User: The target is Neoleukin-2/15, a designed mimic of interleukin-2. Its sequence is: GSHMPKKKIQLHAEHALYDALMILNIVKTNSPPAEEKLEDYAFNFELILEEIARLFESGDQKDEAEKAKRMKEWMKRIKTTASEDEQEEMANAIITILQSWIFS
The starting antibody Fv is: VH: EVQLVESGGGLVKPGGSLRLSCAASGFTKLNIYINWVRQAPGKGLEWVGRIRYSRKYYPTDYAAPVKGRFTISRDDSKNTLYLQMNSLKSEDTAVYYCTTLELDDPDDELEDYWGQGTLVTVSS VL: QSVLTQPPSVSGAPGQRVTISCTGSSSGKFILYVLYWYQQLPGTAPKLIIYGESNYLSGVPDRFSASKSGPSASLAITGLQAEDEADYYCQSFWLTQLFQQVFGTGTKVTVL

Folding the sequences together gives this model.
């Protein structure tokens, strides 16, 4: 659809990127302040991605909505994935997609 | 509708401390950042820091010149944010604003909100 | 460390066009930034007029426009009017190492 709420998507993506970067920093340093803070960042990230998906669907942008849904799943796996290579690959994909939404 | 009102500014000596308040009402609490921005008399705008409203923890970020000296916090029972300023220097003299963008505007319009500002003067 | 440089002042007669540049430092750390423009009328708090590259807030006249090319951005005001006399600031959001927000140095627009 031609009536996509780009303003809201941009701001939501900025907030999601912050949460993603905080999560990745906690995971990479292995010295998180607390497990509860990690869960709070993850909760916020997932909530924001659900709203982004809804906004893309309302604008008939199914491919972008699917990206948002996949990023939710990737973040869940980053929290529990043992492989550093998998974490980095998914993290880079998340950052790249969010950047594309912020600058579109 | 979000409303922001700053208070607590005043005159303080170098090395002293001061606590600013930002009374915030009407926001939905979903992923809202509230920023502190300052403006020295006759000078430009300078970002100071921000706090994110979230469900349980409130991440904060600070500009380099104030990191370690300033702390942003909130009191949910009063819908108020605070800027605790320690080890004040003359270069901290400025009008301090709290400001935000409303993310969940019912009309799908973004609105920015600024308080009127509160003056902090650091002078011996 | 990062600076967004604006001309200190620009001026124009009513009806003319003025432009305000906003240029980032030559640092290679401009990986991510979001560009915002603010208007500050004398004695008042700033007001956001444009966010991103093309999203105008409600009530902003269509004679205001913004563009971006690499590390540089520009705000143009066509059909300049007396009420446009104000200070204007660009702002960038650094999303990499320090989560810093940076305001430009500010530009005073004078209507002759």
């Amino acid at each position: 659809g031609s009536h996509m709420p780009k303003k809201k998507i941009q701001l939501h993506a900025e907030h999601a990127l912050y949460d993603a970067l905080m999560i990745l920093n906690i995971v990479k340093t292995n010295s998180p302040p607390a497990e509860e803070k990690l869960e709070d960042y993850a909760f916020n990230f997932e909530l924001i991605l659900e709203e982004i998906a809804r906004l893309f669907e309302s604008g008939d942008q199914k491919d972008e909505a699917e990206k948002a849904k996949r990023m939710k799943e990737w973040m869940k796996r980053i929290k529990t994935t043992a492989s550093e290579d998998e974490q980095e690959e998914m993290a880079n994909a998340i950052i790249t997609i969010l950047q594309s939404w912020i600058f579109s | 509708e979000v409303q922001l009102v700053e208070s607590g500014g005043g005159l303080v000596k170098p090395g002293g401390s001061l606590r600013l308040s930002c009374a915030a009402s009407g926001f939905t609490k979903l992923n809202i950042y509230i920023n502190w921005v300052r403006q020295a008399p006759g000078k430009g705008l300078e970002w100071v820091g921000r706090i994110r409203y979230s469900r349980k923890y409130y991440p904060t970020d600070y500009a380099a010149p104030v990191k370690g000296r300033f702390t942003i916090s909130r009191d949910d029972s009063k819908n108020t944010l605070y800027l605790q300023m320690n080890s004040l220097k003359s270069e901290d003299t400025a009008v301090y604003y709290c400001t935000t963008l409303e993310l969940d505007d019912p009309d799908d319009e973004l609105e920015d909100y600024w308080g009127q500002g509160t003056l902090v003067t650091v002078s011996s | 460390q990062s600076v967004l440089t604006q001309p200190p002042s620009v001026s124009g007669a009513p009806g003319q066009r003025v432009t305000i540049s906003c240029t980032g430092s030559s640092s290679g750390k401009f990986i991510l930034y979001v560009l915002y423009w603010y208007q500050q009328l004398p004695g008042t708090a700033p007001k956001l007029i444009i966010y991103g590259e093309s999203n105008y807030l409600s009530g902003v006249p269509d004679r205001f426009s913004a563009s971006k090319s690499g590390p540089s951005a520009s705000l143009a005001i066509t059909g300049l009017q007396a009420e446009d006399e104000a200070d204007y600031y660009c702002q960038s959001f650094w999303l990499t190492q320090l989560f810093q927000q940076v305001f430009g140095t500010g530009t005073k627009v004078t209507v002759l």
What is the site like?

Expert: It is mostly helical, spanning K6 to N25, K37 to L47 and the C-terminal end, and mixes charged and hydrophobic side chains. Target residues have no prefix, while H: and L: mark the binder's heavy and light chains, each numbered sequentially. All structures and binding effects here are computed predictions, not laboratory measurements.

User: What does H:Y33→W do? This CDR-H1 tyrosine packs against H15 and Y18.

Expert: It gives a large predicted gain and becomes the parent, the design that further edits build on. Tryptophan keeps both contacts, and its broader ring probably covers them better. H:D108 also gains contacts with K7 and the backbone of K6.

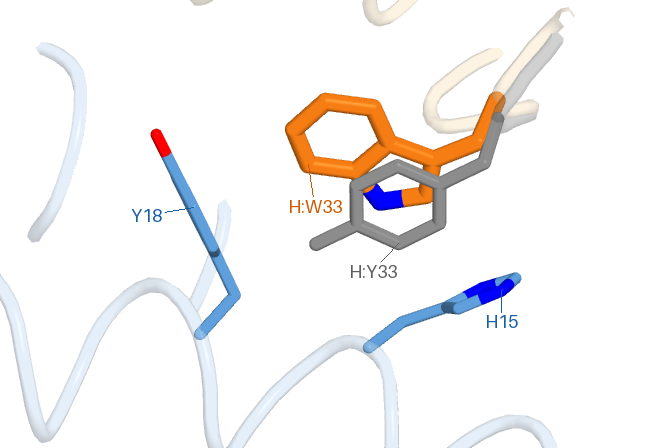
H:Y33→W beside H15 and Y18, with the old side chain gray, the new one orange and target residues blue. These views use one predicted model apiece and draw its polar contacts as dashes; the text goes by what most predictions agree on, which may be fewer bonds.

User: In CDR-H2, H:Y57 hydrogen-bonds to K37 and lies against D40 and Y41. What about H:Y57→R?

Expert: Predicted affinity falls, so the parent stays. Arginine forms salt bridges with E36 and D40 but leaves K37 and Y41, and H:P59 loses Y18. Exposed charge pairs may not repay the lost packing.

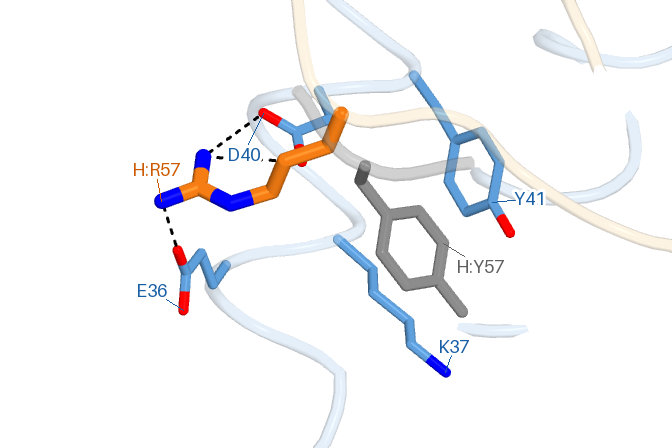
H:Y57→R with E36, K37, D40 and Y41.

User: And H:D107→Y/L:Y56→V? The CDR-H3 aspartate has no steady contact, and the CDR-L2 tyrosine makes a backbone hydrogen bond with K7.

Expert: Predicted affinity is about the same, and neither edit is kept. Neither new residue engages the target steadily, which suggests the old side chains contribute little.

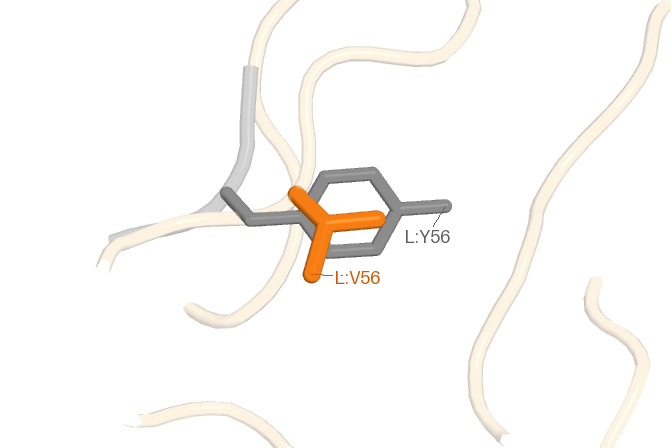
L:Y56→V, with no target residue near enough to draw.

User: L:F99 in CDR-L3 rests on Y18, L21 and M22. How does L:F99→V fare?

Expert: The predicted effect is neutral, leaving the parent in place. Valine reaches only Y18, while L:F93 gains packing on E14. A large ring seems dispensable here.

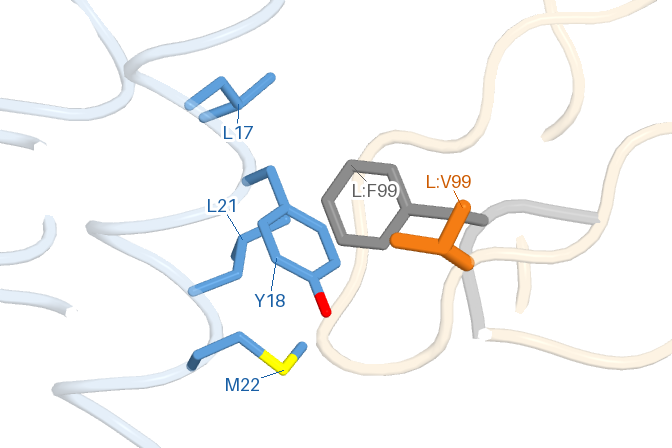
L:F99→V with L17, Y18, L21 and M22.

User: What about H:R52→K? This CDR-H2 arginine forms a salt bridge with D19 and packs on N44.

Expert: The calculation strongly disfavors it, and it is dropped. Lysine keeps the salt bridge, but the N44 contact goes, as does the hold of H:D108 on K7. Charge alone apparently cannot stand in for arginine's flat, branched tip.

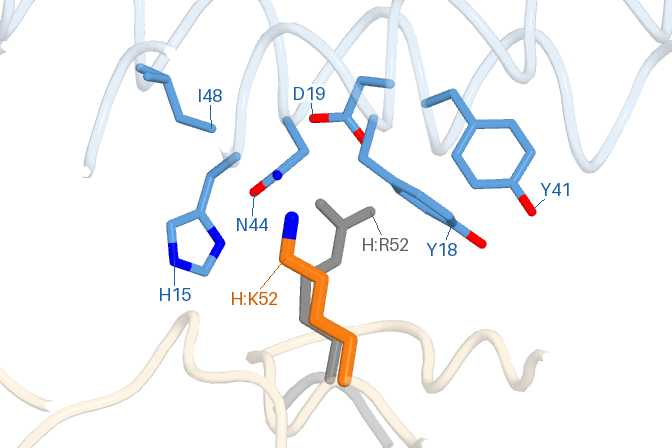
H:R52→K among H15, Y18, D19, Y41, N44 and I48.

User: In CDR-L3, L:F93 grazes E14 and L:L95 grazes L21. What follows from L:F93→L/L:L95→A?

Expert: Predicted affinity holds level, so the parent stands. The new leucine packs on E14 and the alanine makes no steady contact, probably a minor exchange given how light the old contacts are.

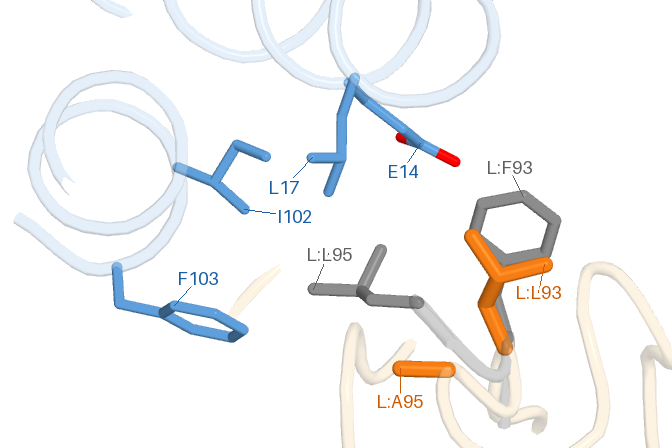
L:F93→L/L:L95→A, shown with E14, L17, I102 and F103.

User: And L:Y51→I/L:Y56→V? Framework residue L:Y51 packs on L11 and hydrogen-bonds to E14, while L:Y56 has its backbone bond with K7.

Expert: There is no clear predicted change, and the pair is set aside. Isoleucine settles against Q10, valine only brushes K7, and H:E109 loses its salt bridge with K7. The new packing may offset the lost polar contacts.

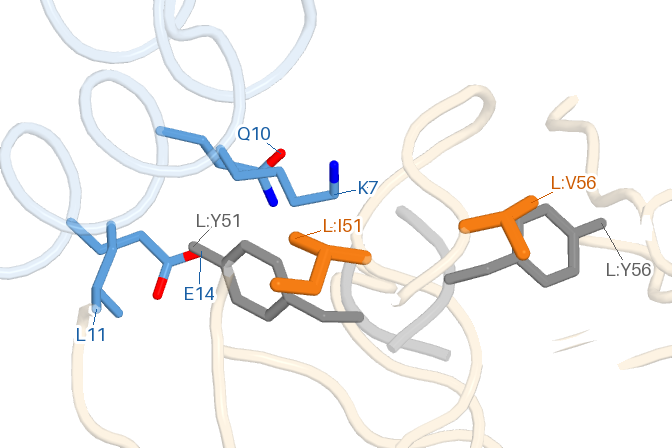
L:Y51→I/L:Y56→V near K7, Q10, L11 and E14.

User: How about H:N31→T/L:Y56→D? H:N31 in CDR-H1 makes a backbone hydrogen bond with H15 and touches N44 and I48, and L:Y56 still bonds to K7.

Expert: Predicted affinity rises, and this candidate becomes the parent. Threonine keeps H15 and I48, while aspartate forms a salt bridge with K7 as H:E109 gives up its own. L:Y33 also gains packing on L17 and I102. An acid plausibly suits this lysine-rich stretch, but neither edit is tested alone.

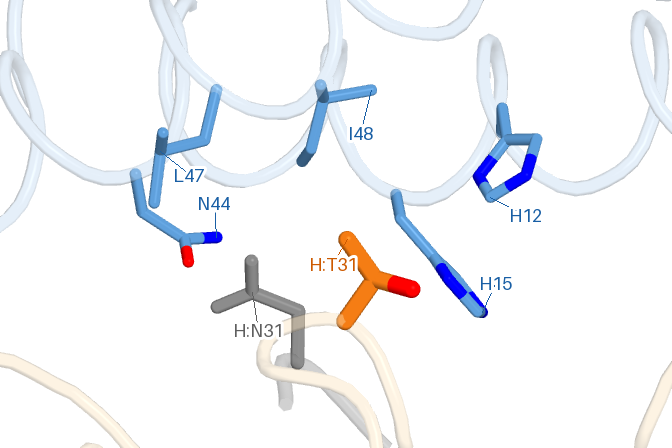
H:N31→T with H12, H15, N44, L47 and I48.

User: In CDR-H2, H:R55 forms salt bridges with E39 and D40 and packs on F43, and H:K56 has a backbone hydrogen bond with D40. What does H:R55→K/H:K56→F do?

Expert: The calculation favors it, and both edits carry forward. The lysine has no steady contact and the phenylalanine only skims L47, so local contacts don't explain the gain. The pose shifts, however, bringing H:L103 onto K7, L:Y33 onto L21 and L:L32 into a backbone hydrogen bond with Q99. The benefit may lie in that reseating.

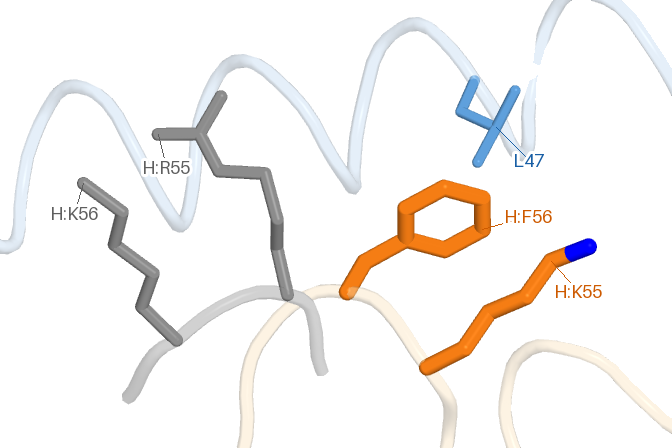
H:R55→K/H:K56→F near L47, with the old binder laid onto the new pose.

User: L:Y33 in CDR-L1 now packs on L17 and L21, and L:L95 on L21, M22 and N25. What about L:Y33→L/L:L95→N?

Expert: The predicted loss is large, and the parent is retained. Leucine just reaches F103, asparagine has no steady partner, and neighboring contacts with Q99 and I102 disappear. Uncovering the hydrophobic patch around L21 is a likely cause, though the two edits' shares are unknown.

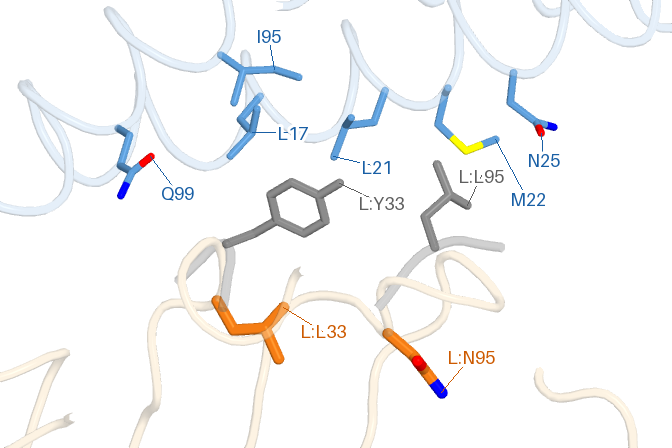
L:Y33→L/L:L95→N with L17, L21, M22, N25, I95 and Q99.

User: And L:V34→G/L:F99→V? The CDR-L1 valine sits against E14 and I102, and the phenylalanine against Y18.

Expert: Predicted affinity decreases, so both are discarded. Glycine makes only a glancing contact with F103, while the new valine packs on Y18, L21 and M22. Since L:F99→V alone is neutral on an earlier parent, suspicion falls on glycine, which removes packing and may loosen the loop.

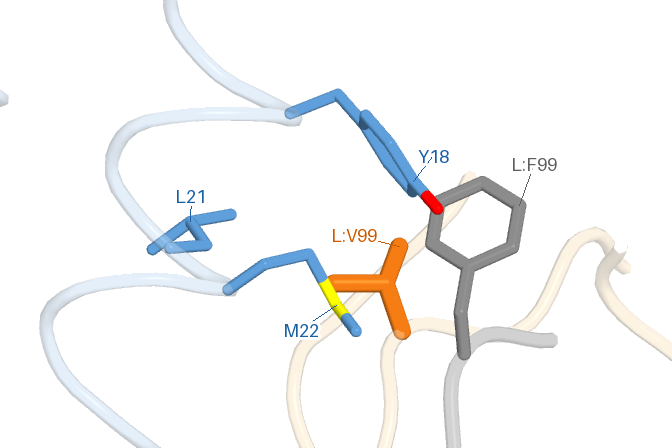
L:F99→V beside Y18, L21 and M22.

User: What happens with H:R52→Y, where arginine still pairs with D19 and touches N44?

Expert: The predicted effect is strongly negative, and arginine stays. Tyrosine lies against Y18 instead, and light-chain contacts with I102, S104 and K6 are lost. The rigid ring may fit poorly enough to disturb distant parts of the interface.

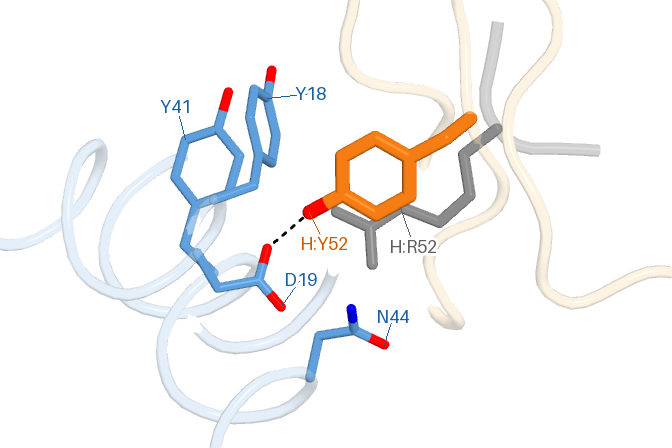
H:R52→Y with Y18, D19, Y41 and N44.

User: H:D105 in CDR-H3 forms a salt bridge with K8. How does H:D105→L compare?

Expert: Predicted affinity barely moves, and the edit is not adopted. Leucine finds no steady contact, although H:L101 and L:Y51 pick up L11. The bridge may be worth little, or that packing may compensate.

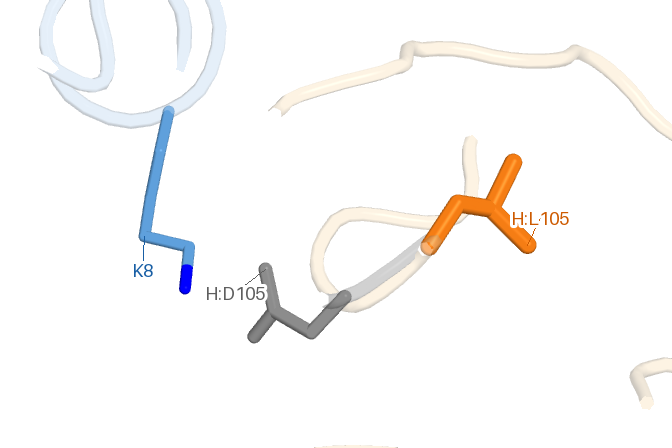
H:D105→L beside K8.

User: What about H:E109→L/L:D56→R? The CDR-H3 glutamate hardly touches K7, while the aspartate forms salt bridges with K6 and K7.

Expert: This candidate is disfavored by the calculation and is not kept. Leucine remains marginal, arginine makes no steady contact, and L:L57 loses K7. Putting a positive charge where an acid pairs with two lysines is the likelier culprit.

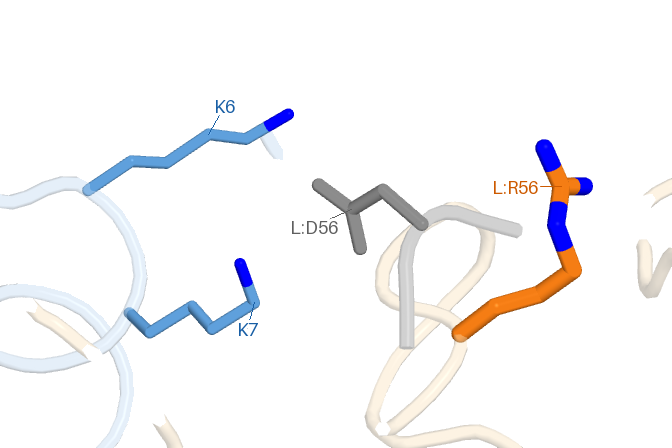
L:D56→R with K6 and K7.

User: H:Y57 now packs only on D40. What does H:Y57→D give?

Expert: Neither a predicted gain nor a loss, so tyrosine remains. Aspartate hydrogen-bonds to N44 but sits near the like charge of D40, and the two effects may cancel. With fewer contacts in this pose, the ring also has less to lose.

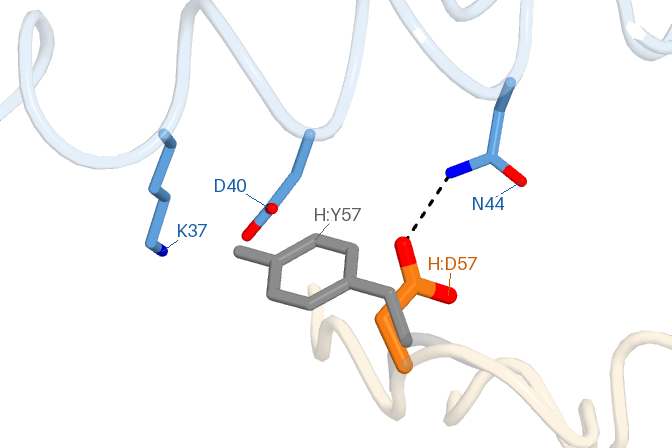
H:Y57→D with K37, D40 and N44.

User: And L:E53→N, where the CDR-L2 glutamate leans on F103?

Expert: Predicted affinity is essentially unchanged, as is the parent. Asparagine also packs on F103, suggesting that this contact needs no charge, although L:S54 loses its bond to the S104 backbone.

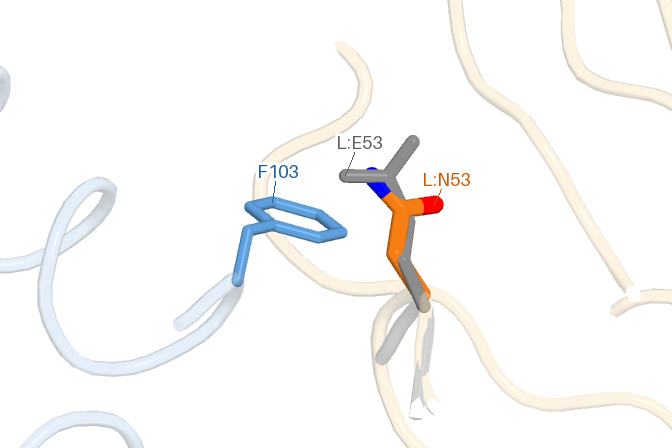
L:E53→N beside F103.

User: H:R50 in CDR-H2 packs on Y18, and L:Y51 hydrogen-bonds to E14 and the Q10 backbone. What about H:R50→W/L:Y51→W?

Expert: Predicted affinity falls sharply, and the pair is dropped. The heavy-chain tryptophan touches Y18 and the light-chain one K7, Q10 and L11, without tyrosine's hydrogen bonds. H:W33 loses Y18 and H:R52 loses N44. Crowding is plausible, especially as the smaller isoleucine is tolerated at L:51 in an earlier pair, but either edit could be responsible.

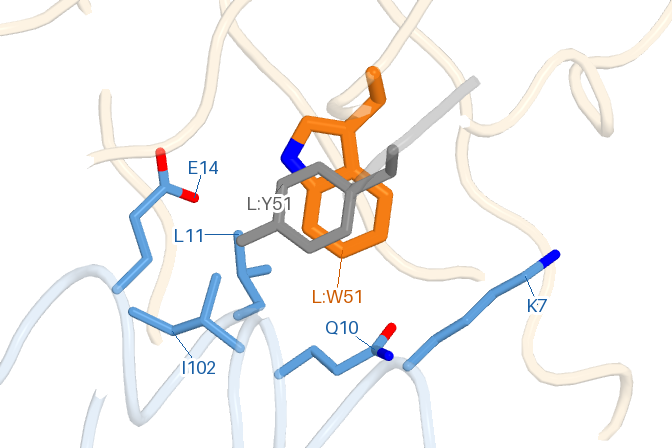
L:Y51→W among K7, Q10, L11, E14 and I102.

User: How does H:R52→Q/L:I31→Q fare? The arginine contacts D19 and N44, and the CDR-L1 isoleucine grazes Q99.

Expert: The predicted effect is about neutral, so the parent stays. The heavy-chain glutamine only brushes N44, and the light-chain one I95 and Q99. The D19 salt bridge is therefore apparently not indispensable. Glutamine may fit where lysine and tyrosine do not, or the second edit may compensate, but the contacts don't settle it.

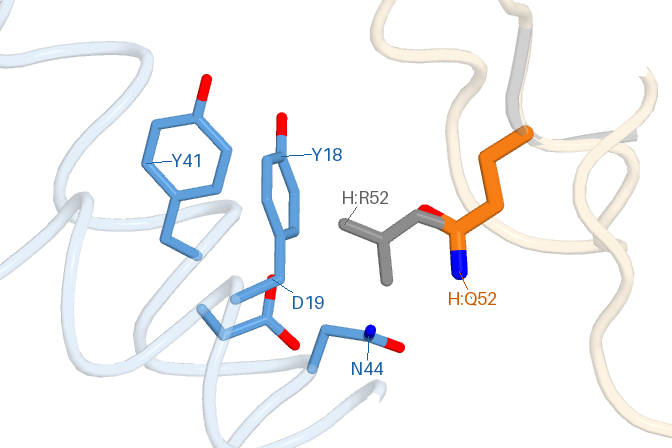
H:R52→Q with Y18, D19, Y41 and N44.

User: Which design is best overall?

Expert: The one carrying H:N31→T/H:Y33→W/H:R55→K/H:K56→F/L:Y56→D, which shows a large predicted gain over the start and a confidently modelled interface.
Its sequence is: VH: EVQLVESGGGLVKPGGSLRLSCAASGFTKLTIWINWVRQAPGKGLEWVGRIRYSKFYYPTDYAAPVKGRFTISRDDSKNTLYLQMNSLKSEDTAVYYCTTLELDDPDDELEDYWGQGTLVTVSS VL: QSVLTQPPSVSGAPGQRVTISCTGSSSGKFILYVLYWYQQLPGTAPKLIIYGESNDLSGVPDRFSASKSGPSASLAITGLQAEDEADYYCQSFWLTQLFQQVFGTGTKVTVL

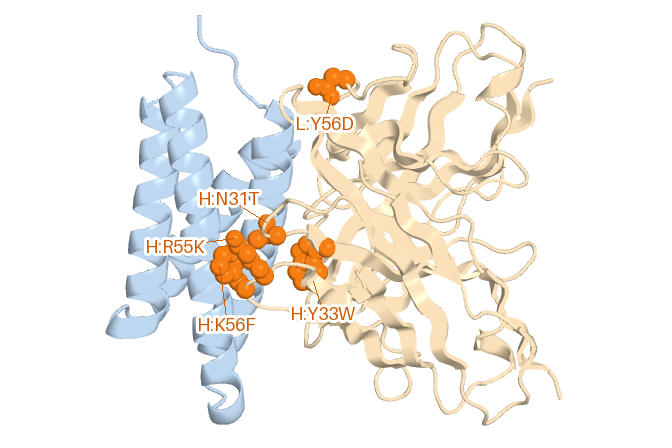
The final complex, with the target pale blue, the binder pale orange and the changed side chains as orange spheres.

User: So what does this target want from a binder?

Expert: The predictions favor a broad aromatic ring at H:33 over H15 and Y18, the only gain traced to a single edit. They favor keeping arginine at H:52, facing D19 and N44, though glutamine is tolerated in one pair. Edits made in pairs also point to an acid at L:56 for K6 and K7, and to hydrophobic cover from L:Y33, L:V34 and L:L95 over L17, L21, M22 and I102. H:D108 holds the backbone from K6 to K8 in the model, but its role is untested.

The calculation is more lenient about L:F99, L:E53 and H:D105. It disfavors lysine or tyrosine at H:52, arginine at H:57 in the earlier pose, and the candidates that put a positive charge at L:56, strip the light chain's hydrophobic cover or place tryptophans at both H:50 and L:51. A new salt bridge does not guarantee a predicted gain, so each edit is best judged by what happens to the whole interface.